Target, a colicin immunity protein from Pseudomonadota (possibly one domain of it): MKFDLQRRYESADDFFALEGSIVMKLSAGAAIEICERAAEQGLVVSRVEGGIWHFPGFEARLDCIWDGADPPVDSTAANQNNLAAADFIRAESNVHDVFVVTAPHMTGW

Starting binder, a nanobody (VHH): QVQLQESGGGLVQAGGSLRLSCAVSGIAVSNADVYWYRQAPGKQRELVAIIYVYFPNSYADSAKGRFTISRDNTKNTVYLQMDNLKPEDTAVYYCNAFHDIRKYWGQGTQVTVSS

Modelled complex:
């Protein structure tokens, strides 16, 4: 397994290098940066799920879920979508301190 | 083809219990995050419970302590056990599965809780 499932990751670079979509638990800062960089990585953010970090686990908060566009989308639509996801996380980050980002390829491949 | 079919709804008295089923075909429920939503007439659809592949189950505040989500991989089915039901729980309940890059919805099952 490439990931430490008991860890909250703080690096967007780890997300992209380890293909963290769906599984990686992220700090707000990392999740925001991921969303802002995702379109350049060929990705569209289709869901963000946030909550409260209780080492070594994640308490998902059902009032902290954002649904985005589903692939396929073009790069302009993906970028607009992904920036909206980043704004959602910013707005939630004063209450919620862990996020999971689902970011498939924008082409659906 | 992926299909989700909810069942187990019905009419129940306040304080009673129901178990909803979400029978899944076309994908293995062990590889999908499965969500239970509900929608009352004139209200927005709201999320009630989640069973994750990689994370602990989670519940809306209105459901905690009363509802339990579970899965049976041999029957490829996700359940929502609803105890101590209240009239405010009256809604159409939908299951939603997220697998790979796609979201799938069932048709819904009606739950009616009378006082």
């Amino acid at each position: 397994m490439k990931f430490d499932l008991q860890r909250r990751y703080e690096s967007a670079d780890d997300f992209f290098a380890l293909e963290g979509s769906i599984v990686m638990k992220l700090s707000a800062g990392a999740a925001i940066e991921i969303c802002e960089r995702a379109a350049e990585q060929g990705l569209v953010v289709s869901r963000v799920e946030g909550g409260i970090w209780h080492f070594p686990g994640f308490e998902a908060r059902l009032d902290c879920i954002w649904d985005g566009a589903d692939p396929p989308v073009d790069s302009t639509a993906a970028n607009q979508n992904n920036l909206a996801a980043a704004d959602f996380i910013r707005a939630e980050s004063n209450v919620h301190d862990v996020f999971v980002v689902t970011a498939p390829h924008m082409t659906g491949w | 083809q992926v299909q989700l079919q909810e069942s187990g709804g019905g009419l129940v008295q306040a304080g009673g219990s129901l178990r909803l089923s979400c029978a899944v075909s076309g994908i293995a429920v062990s590889n999908a995050d499965v969500y239970w939503y509900r929608q009352a007439p004139g209200k927005q659809r709201e999320l009630v419970a989640i069973i994750y592949v990689y994370f602990p189950n989670s519940y809306a505040d209105s459901a905690k302590g009363r509802f339990t989500i579970s899965r049976d991989n041999t029957k490829n089915t996700v359940y929502l056990q609803m105890d101590n039901l209240k009239p405010e729980d009256t809604a159409v309940y939908y299951c939603n599965a997220f697998h790979d890059i796609r979201k799938y919805w069932g048709q819904g099952t009606q739950v009616t809780v009378s006082s």

The site spans the target's strands and neighboring loops. It mixes charged residues (Arg47, Glu49, Arg61, Asp67, Asp70) with nonpolar ones (Ile22, Val23, Phe58, Leu62, Ile65, Pro71, Val100). The nanobody meets it with all three CDRs and part of its framework. Numbering is sequential along each chain and follows no antibody scheme.

All structures and binding effects here are computed rather than measured, and they may be mistaken. Each trial changes the best design so far and is compared with it.

## Trial 1: Asn31Asp/Phe55Gly

The binder's Asn31, in CDR1, has no steady contact, while Phe55 in CDR2 rests against the target's Val23, Lys25, Phe58 and Val100. The pair of changes is predicted to impair binding, and the model cannot place the variant reliably. Stripping the ring from a largely nonpolar patch is a plausible cause, though the added negative charge may also matter.

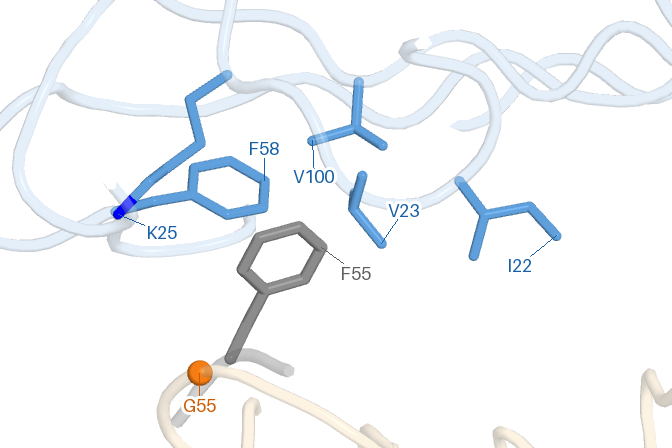
Phe55Gly overlaid on the earlier pose near target Val23, Lys25, Phe58 and Val100, with the old side chain gray, the new residue orange and target residues blue. In every panel, a dashed line is a polar contact in that particular model; the description keeps to bonds found in a majority of the models.

## Trial 2: Lys103Arg

Lys103 in the binder's CDR3 forms salt bridges with the target's Asp67 and Asp70, close to the like-charged Arg47. With arginine here, the nanobody is expected to be a weaker binder, and its pose is uncertain. The charge is preserved, so the broader guanidinium group may fit poorly beside Arg47.

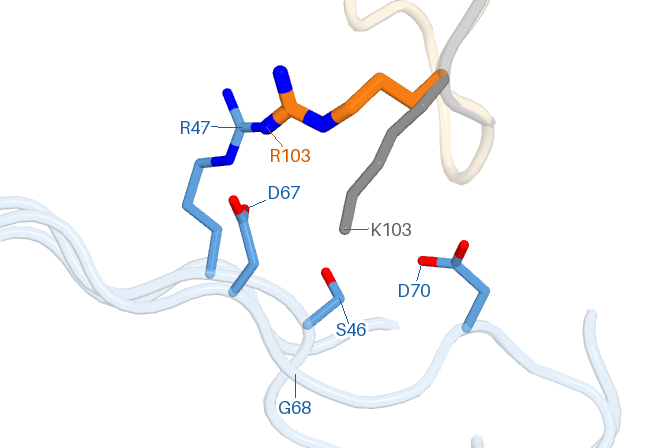
Lys103Arg laid onto the earlier pose, with target Arg47, Asp67 and Asp70.

## Trial 3: Ser58Tyr/Phe98Ala

Ser58 in CDR2 hydrogen-bonds to the backbone of the target's Ala60, and Phe98 in CDR3 leans on its Thr102. This variant is less likely to bind, by the model, which finds no dependable pose. Crowding at 58, lost packing at 98 or both could be responsible.

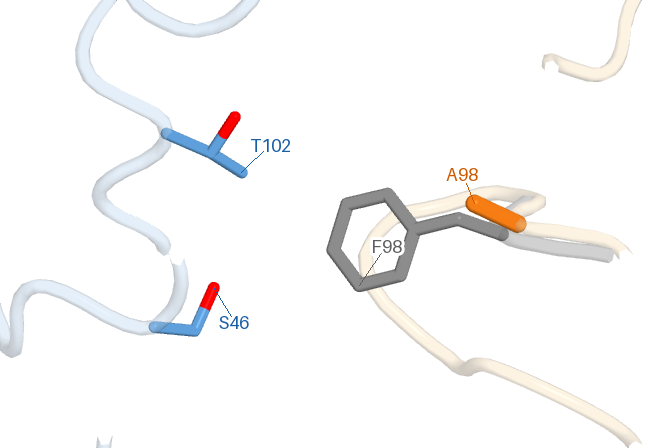
Phe98Ala on the earlier pose, beside target Ser46 and Thr102.

## Trial 4: Tyr54Arg

The CDR2 residue Tyr54 lies against the target's Val23. The arginine variant is predicted to bind worse and has no well-defined placement. A charged side chain is probably a poor substitute for a ring on this nonpolar surface.

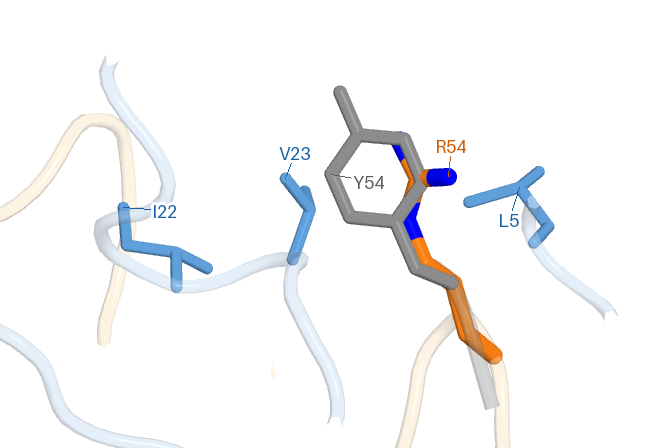
Tyr54Arg with target Leu5, Ile22 and Val23.

## Trial 5: Pro56Ile/Lys103Arg

The binder's Pro56, in CDR2, only grazes the target's Phe58, while Lys103 pairs with its Asp67 and Asp70. Together the changes are predicted to destabilize the complex, leaving the pose unresolved. Lys103Arg alone is already unfavorable, so this says little about the proline.

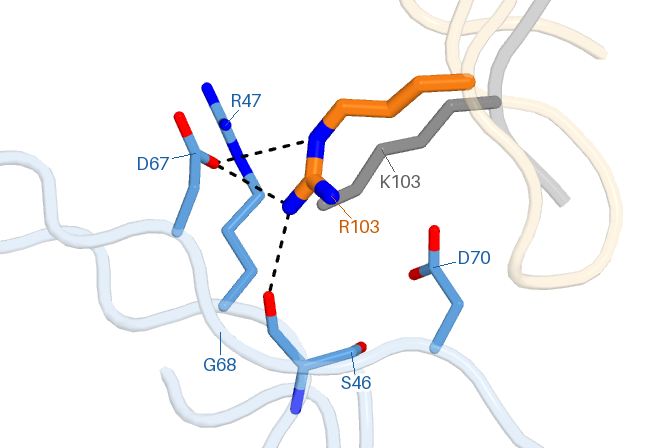
Lys103Arg near target Arg47, Asp67 and Asp70.

## Trial 6: Tyr52Leu/Asn96Gln

Tyr52 in CDR2 hydrogen-bonds to the target's Glu49 and sits against both Glu49 and Ala60. Asn96 in CDR3 brushes the target's Arg47. A weaker binder is expected, and no trustworthy pose emerges. Leucine cannot make the hydrogen bond, a likely cost, but the two changes cannot be separated here.

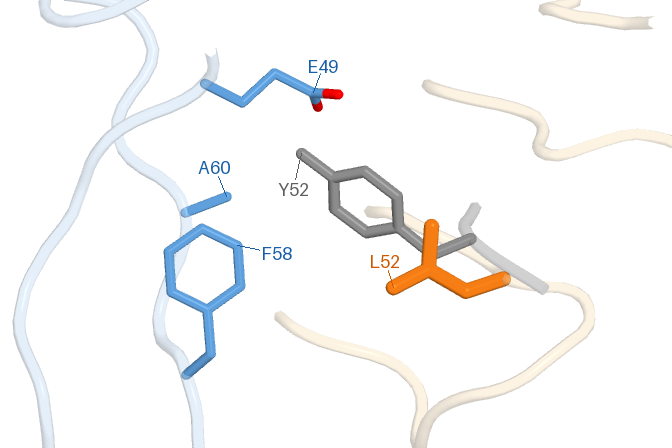
Tyr52Leu among target Glu49, Phe58 and Ala60.

## Trial 7: Tyr52Phe

This change keeps the binder ring that contacts the target's Glu49 and Ala60 but removes its hydroxyl, which bonds to Glu49. It is predicted to impair binding, and the model is unsure where the nanobody sits. Since neither replacement tried at 52 can donate that hydrogen bond, the bond probably matters.

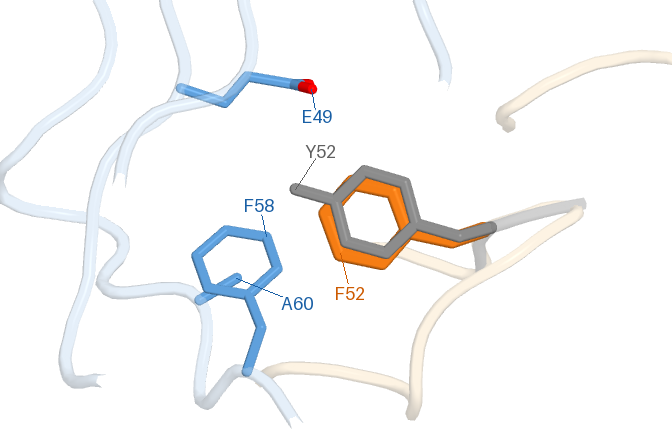
Tyr52Phe with target Glu49, Phe58 and Ala60.

## Trial 8: Asp33Asn

Asp33 in CDR1 holds a negative charge close to the target's Glu49. With asparagine, the design is predicted to bind far better, and it becomes the best design so far.

Asn33 itself makes only glancing contact with the target's Ile22. Elsewhere, the binder's Tyr37 gains a hydrogen bond to Arg47 and its Tyr54 reaches Leu5, while its Ile101 leaves Gly108. The likely benefit is relief of repulsion, since asparagine has nearly the shape of aspartate without the charge.

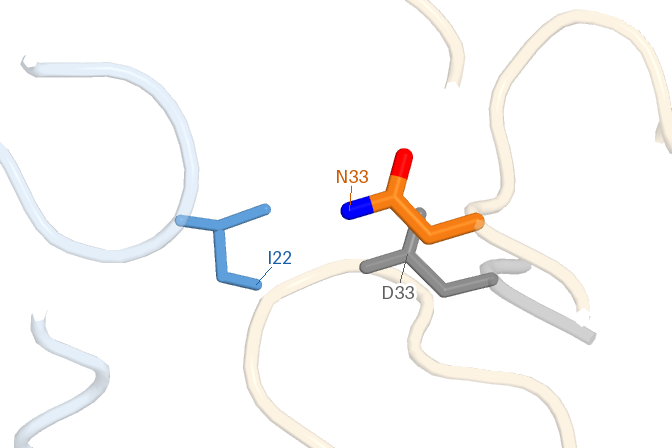
Asp33Asn next to target Ile22.

## Trial 9: Tyr35Trp

In the design carrying Asn33, Tyr35 of CDR1 rests on the target's Glu49 and hydrogen-bonds to it. Tryptophan is predicted to destabilize the complex severely, and the variant cannot be positioned with confidence. The larger indole probably cannot fit this space while reproducing the hydroxyl's bond.

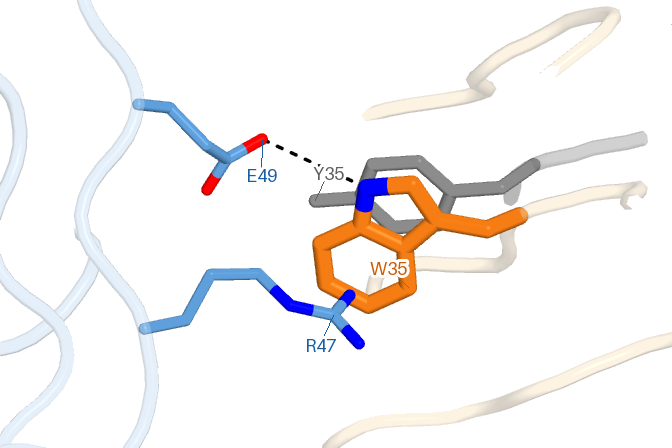
Tyr35Trp beside target Arg47 and Glu49.

## Trial 10: Tyr35Trp/Asn96Ser

The binder's Tyr35, bonded to the target's Glu49, again becomes tryptophan, and Asn96, at the edge of the target's Arg47, shrinks to serine. By the model, this variant is much less likely to bind. Its pose is also uncertain, so the smaller residue at 96 apparently does not compensate for the tryptophan.

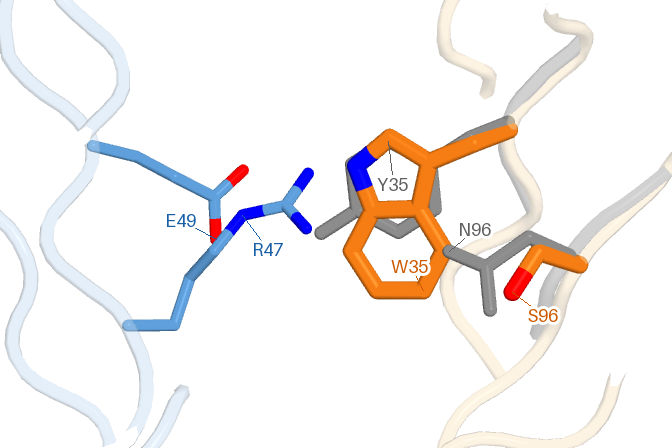
Tyr35Trp/Asn96Ser overlaid on the earlier pose, with target Arg47 and Glu49.

## Trial 11: Ile101Gly/Arg102Val

In CDR3, Ile101 contacts the target's Ile22, Thr102 and Pro104, while Arg102 just reaches its Trp109. The double change is predicted to improve binding greatly, and both substitutions are carried forward alongside Asn33.

Gly101 lightly touches the target's Ser46, Asp70, Pro71 and Pro104, and Val102 settles against Pro71. The binder's Lys103 now lies along Asp67 and bonds to the Gly68 backbone, although its Ser58 loses its hold on Ala60. Glycine may let the loop reseat while valine supplies a nonpolar partner for the proline, but neither change is tested alone.

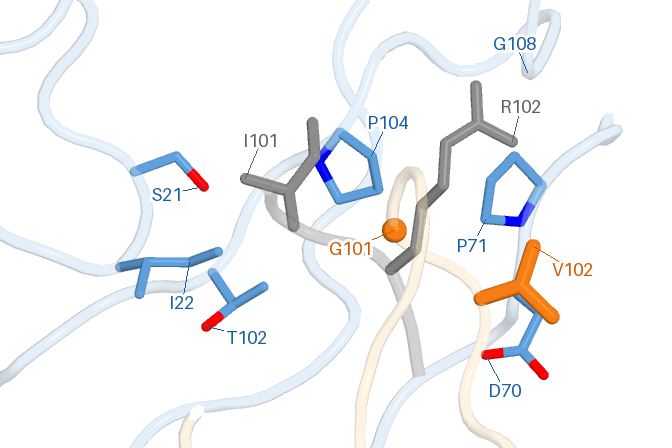
Ile101Gly/Arg102Val with target Ile22, Asp70, Pro71, Thr102 and Pro104.

## Trial 12: Tyr59Ser

Tyr59, at the end of CDR2, has only marginal contact with the target's Leu62. The serine variant is expected to be a weaker binder.

Ser59 makes backbone-to-backbone hydrogen bonds with the target's Phe58 and Ala60, and the binder's Asn57 and Ser58 gain contacts with the target's Pro56 and Phe58, respectively. However, the salt bridge from framework Asp61 to the target's Arg61 disappears, as does a like-charge approach by the binder's Lys64. This stretch seems to shift, and its new bonds may not repay the lost bridge.

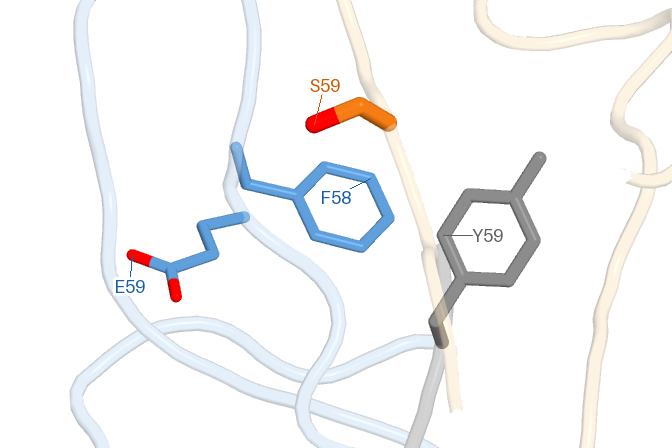
Tyr59Ser near target Phe58 and Glu59, with the old binder laid onto the new pose.

## Trial 13: Ser58Trp

The binder's Ser58 now only skims the target's Ala60 and Leu62. Tryptophan is predicted to impair binding sharply, and no reliable pose is found. Both large aromatics tried here appear in unfavorable variants, which suggests that there is little room despite the light contact.

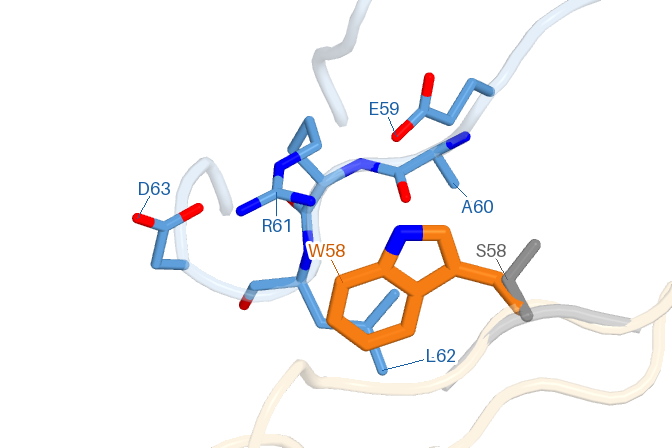
Ser58Trp on the earlier pose, by target Ala60, Arg61 and Leu62.

## Trial 14: Phe98Leu

Phe98 in CDR3 presses against the target's Arg47 and Thr102 at this stage. Leucine is predicted to stabilize the complex and is kept in the best design so far. It retains the Thr102 contact and trades Arg47 for Ile22. A compact, branched side chain probably fits between the target's isoleucine and threonine better than a flat ring.

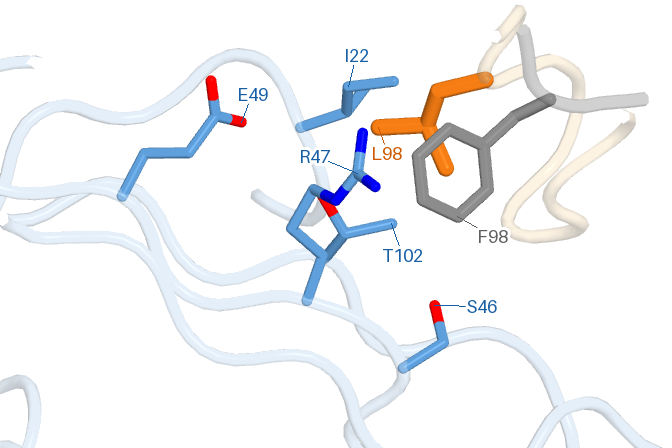
Phe98Leu among target Ile22, Arg47 and Thr102.

## Trial 15: Lys103Thr

The binder's Lys103 now forms a salt bridge and a backbone hydrogen bond with the target's Asp70. It also bonds to the backbones of Ser46 and Gly68 and lies against Arg47, Asp67 and Asp70. With threonine, the design is predicted to bind far worse.

Thr103 keeps only a hydrogen bond to Asp70. The binder's Arg45 picks up a salt bridge with Asp67, but its Leu98 loses Ile22. Threonine lacks reach and charge, and arginine is also unfavorable in the starting design, so the site seems to need lysine's slender chain and compact charged tip.

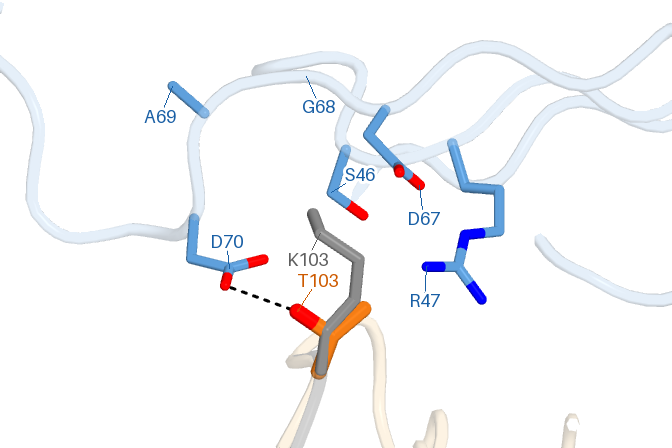
Lys103Thr with target Ser46, Arg47, Asp67, Gly68 and Asp70.

## Trial 16: Leu98Tyr

The binder's Leu98 sits against the target's Ile22 and Thr102. Placing tyrosine here is expected to give a much weaker binder.

Tyr98 keeps both contacts and adds a hydrogen bond to the target's Ser46. However, the binder's Gly101 loses its backbone bond to that serine, its Val102 leaves Pro71 and its Tyr35 leaves Ile65. Lys103 gains a salt bridge with Asp67 and contact with Ser46, but also comes near the charge of Arg47. The ring and hydroxyl probably push CDR3 out of its favored seat.

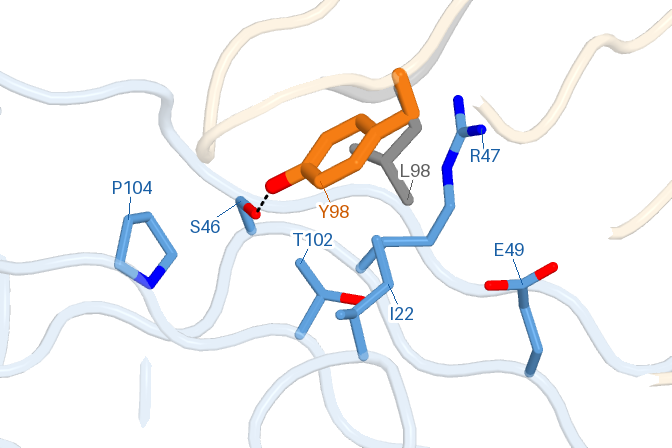
Leu98Tyr with target Ile22, Ser46 and Thr102.

## Trial 17: Tyr35Phe

Tyr35 in CDR1 lies across the target's Arg47, Glu49 and Ile65 and hydrogen-bonds to Glu49. Without the hydroxyl, the design is less likely to bind, by the model. Phe35 keeps the same packing, but the hydrogen bond is gone and the binder's Leu98 slips off Ile22. Taken with the tryptophan result, this suggests that both tyrosine's size and its hydroxyl count.

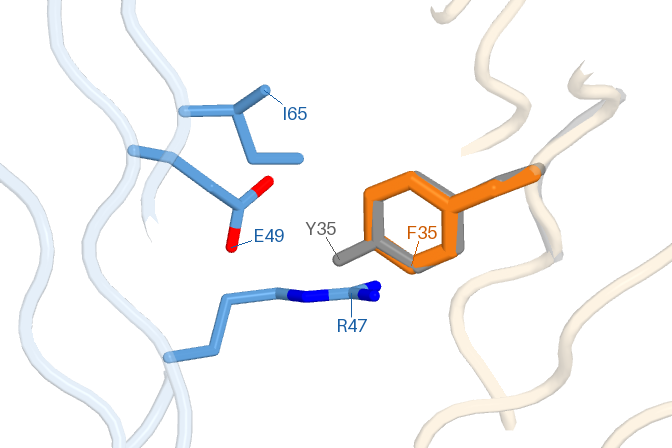
Tyr35Phe against target Arg47, Glu49 and Ile65.

## What this target wants

The best design overall comes from trial 14 and carries Asp33Asn/Phe98Leu/Ile101Gly/Arg102Val. It is predicted to bind far better than the starting nanobody, and its interface is modelled with confidence.

Final sequence: QVQLQESGGGLVQAGGSLRLSCAVSGIAVSNANVYWYRQAPGKQRELVAIIYVYFPNSYADSAKGRFTISRDNTKNTVYLQMDNLKPEDTAVYYCNALHDGVKYWGQGTQVTVSS

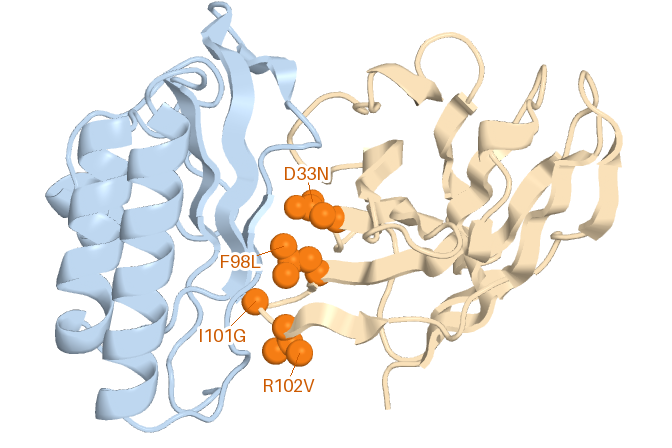
The whole final complex, with the target pale blue, the binder pale orange and the side chains that differ from the start as orange spheres.

Around the target's Glu49, the predictions favor hydrogen-bond donors and no competing negative charge: tyrosines at binder positions 35 and 52, and neutral asparagine at 33. In CDR3 they favor lysine at 103 for the target's Asp70 and nearby backbone, and leucine at 98 for its Ile22 and Thr102. They also favor Gly101 with Val102 as a pair, which brings the loop against the target's Ser46 and Pro71.

In CDR2, the modelled interface uses aromatic rings at 54 and 55 to cover the patch around the target's Val23, though position 55 is never changed alone. The binder's Tyr37 and Asn96 bond to Arg47, its Leu47 and Ile50 cover Leu62, and its Asp61 pairs with Arg61.

The predictions argue against tryptophan at binder positions 35 and 58, aromatic rings at 98, arginine at 54, serine at 59, arginine or threonine at 103, and removing either hydroxyl that bonds to the target's Glu49.